The nanobody covers a surface of S-protein homolog 13 (SPH13), from Arabidopsis thaliana, made of a basic helical stretch, neighbouring strands and loops, and a tryptophan-bearing C-terminal tail.

Target sequence: GRLELKNEISGVASVRKAKLAVRCWSNEDDLGWNMLKPKQSRIWKFTTMNMWPFQKTEFRCQFRSGFGTTNEDVVTVFSVKDGFRKQCGVGGDECFWVAKRDGFYLRRIVKDGGGDSRKKYVDVLKSKWVWKW

Starting nanobody: QVQLQESGGGLVQAGGSLRLSCAASGFTFDDYGMGWYRQAPGKEREFVATISWEGSTYYADSVKGRFTISRDNAKNTVYLQMNSLKPEDTAVYYCARLEFDTSGWKYDYWGQGTQVTVSS

Here is the predicted structure of the unmutated complex.
Amino acid sequence: GRLELKNEISGVASVRKAKLAVRCWSNEDDLGWNMLKPKQSRIWKFTTMNMWPFQKTEFRCQFRSGFGTTNEDVVTVFSVKDGFRKQCGVGGDECFWVAKRDGFYLRRIVKDGGGDSRKKYVDVLKSKWVWKW
Amino acid sequence: QVQLQESGGGLVQAGGSLRLSCAASGFTFDDYGMGWYRQAPGKEREFVATISWEGSTYYADSVKGRFTISRDNAKNTVYLQMNSLKPEDTAVYYCARLEFDTSGWKYDYWGQGTQVTVSS
């Protein structure tokens, strides 16, 4: 499996305002808080096993942008559960998330009918940034 | 050097109003969020209100609907309009600057505070 999180926040007067603080963890790993600069990505590669007694793979994150946080404090960004995998697009084994100036988006890869070499995607809003404390 | 100077505190009867001001200098005001906190005698400093650099606001439940935070970037000033004041609002009110780092927003500079006293 593959999880990519990209900071595409742009259109702001200051690069300082375009930073994204992120903390992501799984059952096995907590990477703590990290800062993503504009256009920077964080990528995780992992084995997806959905077999007892092995635990289901799940990644959760918290986000802080210069414009606030996501509506829900903790966002699941990858899960092997059937309902989640379909949201990431074809295959459901790779998920892309994109932070933009107005909010946090799931980048869903649309199936390539007929062998077109250019991938198509749709950005689906997960949460606008919310100024809350 | 960063400076935050509160003003507008005083004695007021319950049900009355006050407007606090916080004049900021020594930094680019438009690039920062601002907040108001208060500390009553014998209590921890508590959150009152915050305003983002773009004007988005958030309030503690105890003041929501009674207090309004605002900012005037041309005057480098943040305000707290306090209406329907209660004796429980008695405290020293502090203005603070919000910085954004790896862990998110945090307060890095504080003013000296202004006393608000609400009599029964």
């Amino acid at each position: 499996g593959r999880l990519e999180l990209k900071n595409e926040i742009s259109g702001v007067a200051s690069v300082r305002k375009a930073k994204l603080a992120v903390r992501c963890w799984s059952n096995e790993d907590d990477l703590g808080w990290n800062m993503l600069k504009p256009k920077q990505s964080r990528i995780w590669k992992f084995t997806t096993m959905n077999m007892w007694p092995f635990q289901k793979t799940e990644f959760r994150c918290q986000f802080r942008s210069g414009f606030g946080t996501t509506n829900e404090d903790v966002v699941t960004v990858f899960s092997v559960k059937d309902g989640f995998r379909k949201q990431c697009g074809v295959g459901g084994d790779e998920c892309f998330w994109v932070a933009k100036r107005d909010g946090f988006y799931l980048r869903r890869i649309v199936k390539d009918g007929g062998g077109d070499s250019r991938k198509k995607y749709v950005d689906v809003l997960k949460s606008k940034w919310v100024w809350k404390w | 050097q960063v400076q935050l100077q509160e003003s507008g505190g005083g004695l007021v009867q319950a049900g009355g109003s006050l407007r606090l001001s916080c004049a900021a200098s020594g930094f680019t005001f438009d690039d920062y969020g601002m907040g108001w906190y208060r500390q009553a005698p014998g209590k921890e400093r508590e959150f009152v209100a915050t305003i983002s650099w773009e004007g988005s606001t958030y309030y503690a439940d105890s003041v929501k609907g009674r207090f309004t935070i605002s900012r005037d970037n041309a005057k480098n000033t943040v305000y707290l309009q306090m209406n329907s004041l209660k004796p429980e609002d008695t405290a020293v009110y502090y203005c603070a600057r919000l910085e954004f780092d790896t862990s998110g927003w945090k307060y890095d500079y504080w003013g000296q505070g202004t006393q608000v006293t609400v009599s029964s």

Nothing here has been measured: the structures and the effects of mutations are all computed predictions. Residues are numbered sequentially along each chain, not by an antibody scheme. Every mutation is in the nanobody, and each mutant is made from and compared with the template, the best design so far.

## Mutant 1: positions 33, 98 and 104

Alanine in place of Gly33, valine in place of Leu98 and aspartate in place of Gly104 are predicted to be tolerated, with no net change. Ala33 reaches target Trp131 and Asp104 forms a salt bridge with target Arg64, but the shorter Val98 loses Trp131 and keeps only target Trp133. The starting design remains the template.

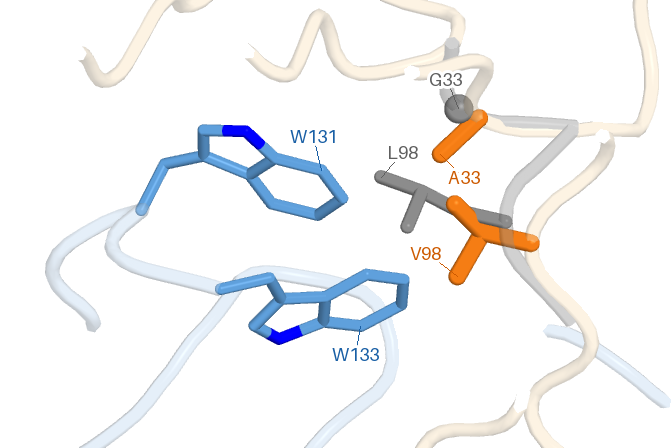
Valine in place of Leu98 and alanine in place of Gly33 beside target Trp131 and Trp133, with old side chains gray, new ones orange and target residues blue. Throughout, dashed lines are the polar contacts of just the one model drawn; the discussion ignores those that don't recur across predictions.

## Mutant 2: positions 100 and 105

Asparagine in place of Phe100, with valine in place of Trp105, is predicted to be severely damaging. In the template, Phe100 lies against target Lys19, Ala21, Met35 and Arg64 through Gly66, while Trp105 meets the tail tryptophans and hydrogen-bonds to the backbone of target Ser65. The mutant cannot be placed reliably and is dropped. Lost aromatic surface is the likely cause, though neither mutation can be singled out.

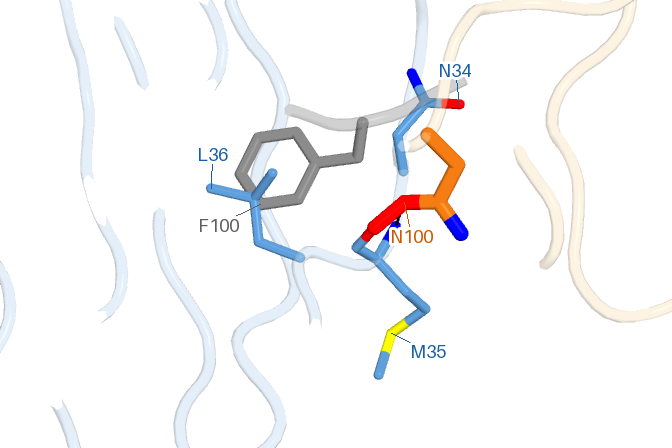
Asparagine in place of Phe100, with the old binder overlaid on the new pose, near target Asn34, Met35 and Leu36.

## Mutant 3: positions 33 and 104

Alanine in place of Gly33 and aspartate in place of Gly104 are predicted to be advantageous, and both enter the template. The new methyl group again meets target Trp131, and the carboxylate pairs with target Arg64. Binder Thr50 also gains hydrogen bonds to the tail. Only position 98 differs from mutant 1, so leucine is favored over valine there. Contacts do not explain why, since Leu98 loses its own tail packing here.

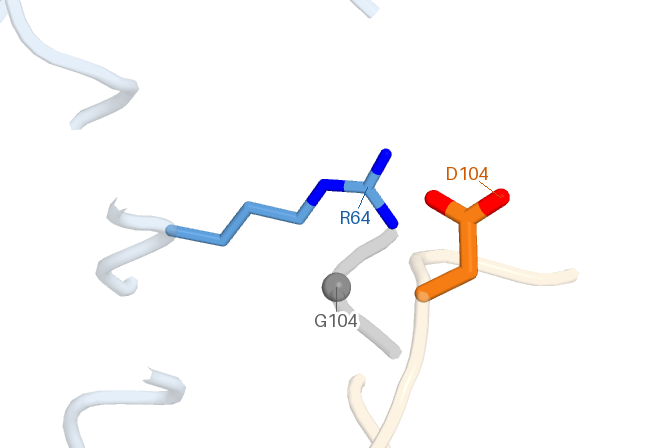
Aspartate in place of Gly104, with target Arg64.

## Mutant 4: positions 50 and 104

With alanine in place of Thr50 and glycine in place of Asp104, the predicted effect is damaging, and the template stands. Ala50 touches target Trp131 but, lacking a hydroxyl, loses the hydrogen bonds to that residue and to the backbone of target Trp133. Gly104 gives up the salt bridge to target Arg64. Either loss could contribute.

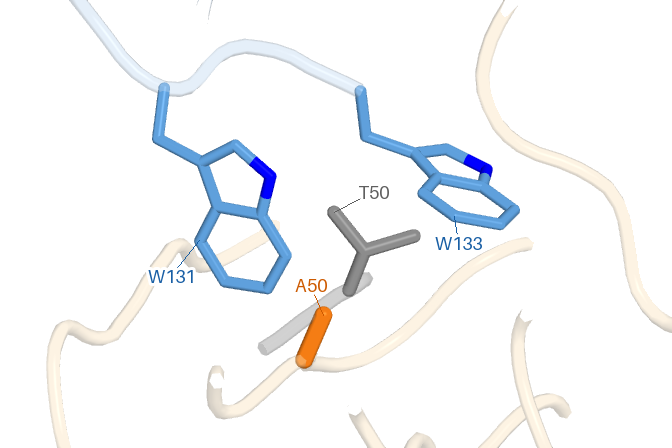
Alanine in place of Thr50, beside target Trp131 and Trp133.

## Mutant 5: positions 50 and 53

Serine in place of Thr50 plus tyrosine in place of Trp53 is predicted to be damaging, so neither is kept. Ser50 preserves the hydrogen bonds but no longer rests against target Trp133. The smaller ring of Tyr53 retains target Lys17 and Phe67 while losing Gly66. Reduced packing may be responsible, although the binder's CDR1 contacts also rearrange.

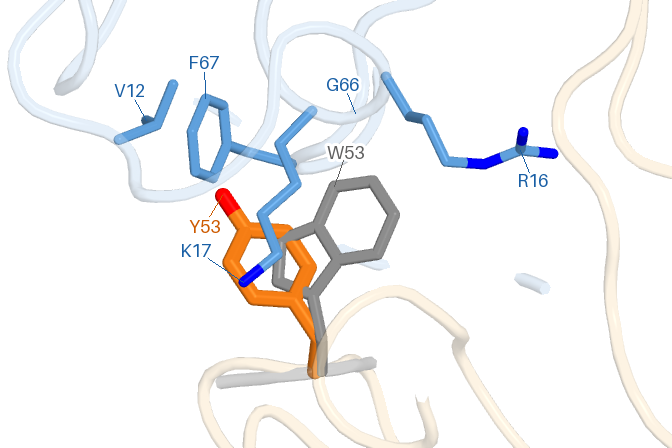
Tyrosine in place of Trp53, with target Arg16, Lys17, Gly66 and Phe67.

## Mutant 6: positions 31, 53, 56 and 105

This mutant has asparagine in place of Asp31, glutamine in place of Trp53, tyrosine in place of Ser56 and methionine in place of Trp105. The set is predicted to be tolerated, without gain, and is not adopted.

Asn31 loses the salt bridge to target Lys17, and Tyr56 leaves target Trp131 for Asp102 and Lys128. Gln53 hydrogen-bonds to target Trp131 and the Gly66 backbone, while the flexible Met105 lies against target Gly68, Thr69 and Trp131. The nanobody shifts on the surface, so new contacts may be offsetting lost ones.

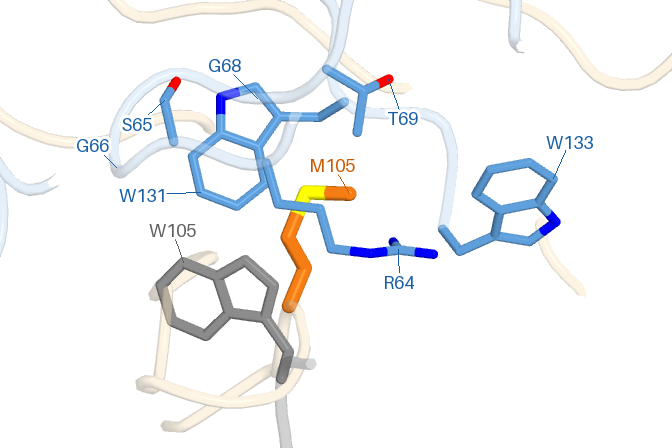
Methionine in place of Trp105, among target Gly66, Gly68, Thr69, Trp131 and Trp133.

## Mutant 7: positions 50, 53 and 104

Serine in place of Thr50, tyrosine in place of Trp53 and glycine in place of Asp104 are predicted to be tolerated, roughly matching the template, which stays. Ser50 keeps its hydrogen bonds, Tyr53 holds target Lys17 and Gly66 but not Phe67, and the salt bridges to target Arg64 and Lys17 disappear. The contacts do not explain why adding Gly104 to mutant 5 removes its penalty, but the Arg64 bridge appears dispensable in this setting.

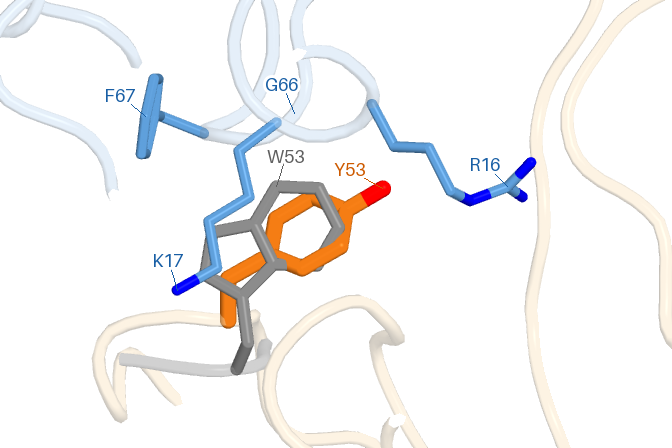
Tyrosine in place of Trp53, near target Arg16, Lys17, Gly66 and Phe67.

## Mutant 8: positions 50, 102, 103 and 106

Serine in place of both Thr50 and Thr102, glutamate in place of Ser103 and threonine in place of Lys106 are predicted to be slightly advantageous, and this becomes the template. Ser50 still hydrogen-bonds to target Trp131, while Ser102 only grazes target Met35. Glu103 keeps a backbone hydrogen bond to target Arg64 and adds packing against target Trp33. Position 106 has no lasting contact either way. Binder Asp101 also gains a salt bridge to target Lys19, so the small benefit has several possible sources.

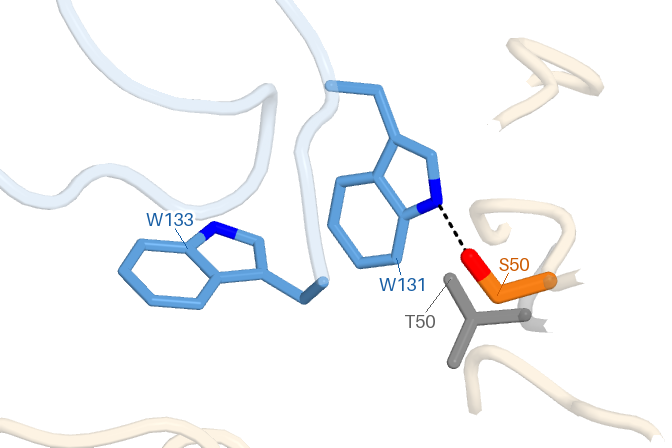
Serine in place of Thr50, beside target Trp131 and Trp133.

## Mutant 9: position 52

Valine in place of Ser52 is predicted to be severely damaging on its own and is discarded. Both side chains touch target Trp131, so that contact alone is no explanation. Further away, binder Asp31 loses its backbone hydrogen bond to target Arg16 and its packing on target Lys17. Perhaps a branched, nonpolar side chain fits poorly here and disturbs the seating of CDR1.

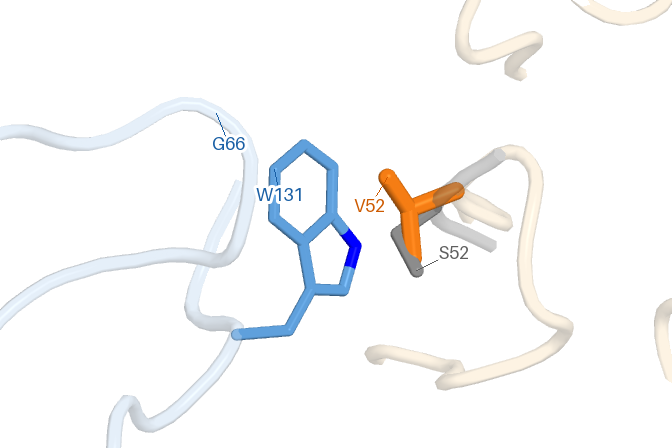
Valine in place of Ser52, with target Gly66 and Trp131.

## Mutant 10: positions 103 and 106

Restoring serine in place of Glu103 and lysine in place of Thr106 is predicted to be tolerated, making little difference. Ser103 contacts target Trp33 and Arg64 just as glutamate does, and Lys106 finds no steady partner. This tentatively points to position 50 or 102 for the slight gain in mutant 8. The template retains Glu103 and Thr106.

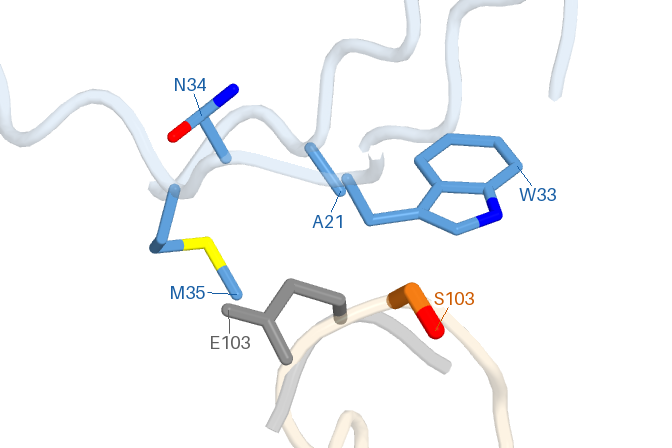
Serine in place of Glu103, facing target Ala21, Trp33, Asn34 and Met35.

## Mutant 11: positions 99 and 105

Glutamine in place of Glu99 and phenylalanine in place of Trp105 are predicted to be tolerated but no improvement, leaving the template unchanged. Neutral Gln99 forfeits the salt bridge to target Arg16. Phe105 cannot hydrogen-bond to the backbone of target Ser65, yet still covers target Gly66, Trp131 and Trp133. Packing therefore seems more important at 105 than the indole's hydrogen bond.

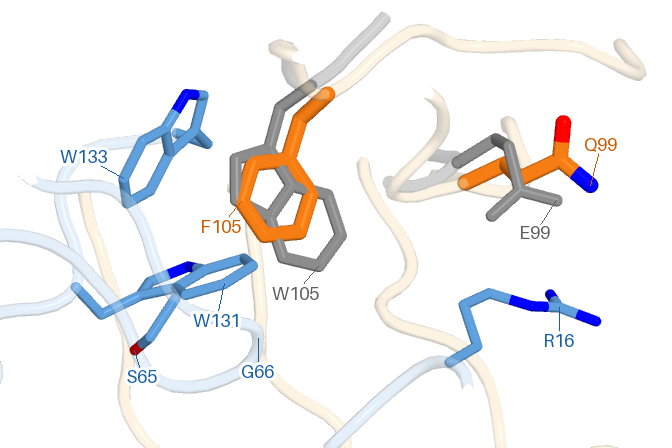
Phenylalanine in place of Trp105 and glutamine in place of Glu99, with target Arg16, Ser65, Gly66, Trp131 and Trp133.

## Mutant 12: positions 52 and 103

With asparagine in place of Ser52 and threonine in place of Glu103, the mutant is predicted to be advantageous and takes over as template. Asn52 stays against target Trp131 and, unlike valine, is polar and unbranched at the beta carbon. Thr103 keeps the backbone hydrogen bond to target Arg64 and extends its packing from target Trp33 to Ala21, Asn34 and Met35. That broader fit is a plausible source of the gain, but neither mutation is tested alone.

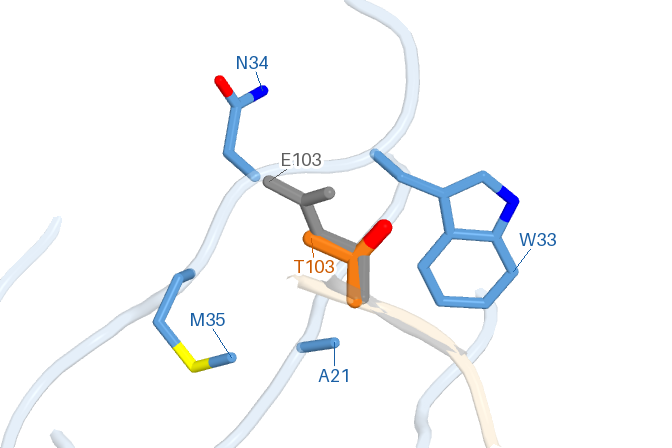
Threonine in place of Glu103, facing target Ala21, Trp33, Asn34 and Met35.

## Mutant 13: positions 52, 101 and 102

Serine in place of Asn52, proline in place of Asp101 and glutamate in place of Ser102 are predicted to be damaging and are not kept. Ser52 still meets target Trp131, and Glu102 makes only glancing contact. Binder Pro101 and Phe100 gain backbone hydrogen bonds to target Lys19, but binder Thr103 loses target Met35 and binder Leu98 loses target Trp133. Proline may reshape CDR3 at the expense of packing, or the loss of Asn52 may matter.

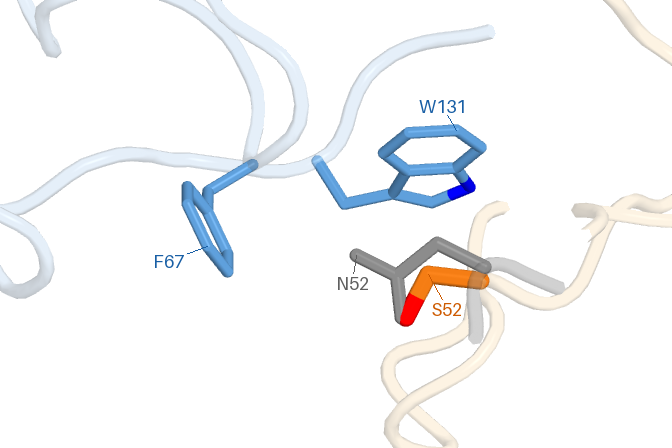
Serine in place of Asn52, with target Phe67 and Trp131.

## Mutant 14: positions 32 and 103

Tryptophan in place of Tyr32 and phenylalanine in place of Thr103 are predicted to be tolerated, with no clear change, so the template holds. Trp32 lies on target Arg16 as tyrosine does, and Phe103 reproduces threonine's contacts. The larger rings reach no new target residues, which may be why they add nothing.

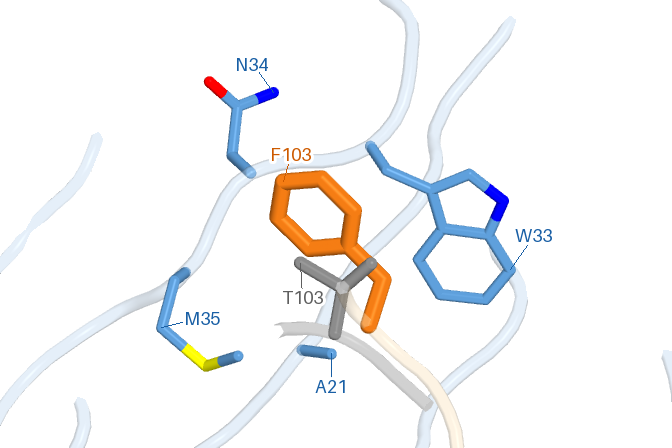
Phenylalanine in place of Thr103, facing target Ala21, Trp33, Asn34 and Met35.

## What SPH13 wants from a binder

Mutant 12 is the best design overall, predicted to be far better than the start, with moderate confidence in its modelled interface. It carries forward Ala33, Ser50, Asn52, Ser102, Thr103, Asp104 and Thr106.

Final nanobody: QVQLQESGGGLVQAGGSLRLSCAASGFTFDDYAMGWYRQAPGKEREFVASINWEGSTYYADSVKGRFTISRDNAKNTVYLQMNSLKPEDTAVYYCARLEFDSTDWTYDYWGQGTQVTVSS

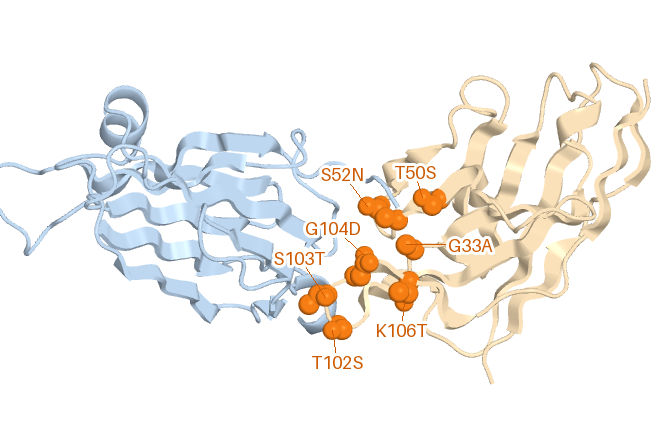
The final complex, with the target pale blue, the binder pale orange and side chains that differ from the start as orange spheres.

The predictions favor surrounding target Trp131 and Trp133 with nonpolar surface, supplied by binder Ala33, Phe47, Tyr58, Leu98 and a large hydrophobic residue at 105, alongside a hydroxyl at 50 and a small polar side chain at 52. Across the neighbouring strands and loops, they favor keeping binder Trp53 and Phe100, with a compact threonine sufficient at 103. Binder Asp31, Glu54, Glu99 and Asp104 complement target Lys17, Arg101, Arg16 and Arg64 respectively, although several of these salt bridges are lost in tolerated mutants.

The predictions argue against valine at 52 above all, against valine at 98, and against stripping the aromatic rings from 100 and 105 together.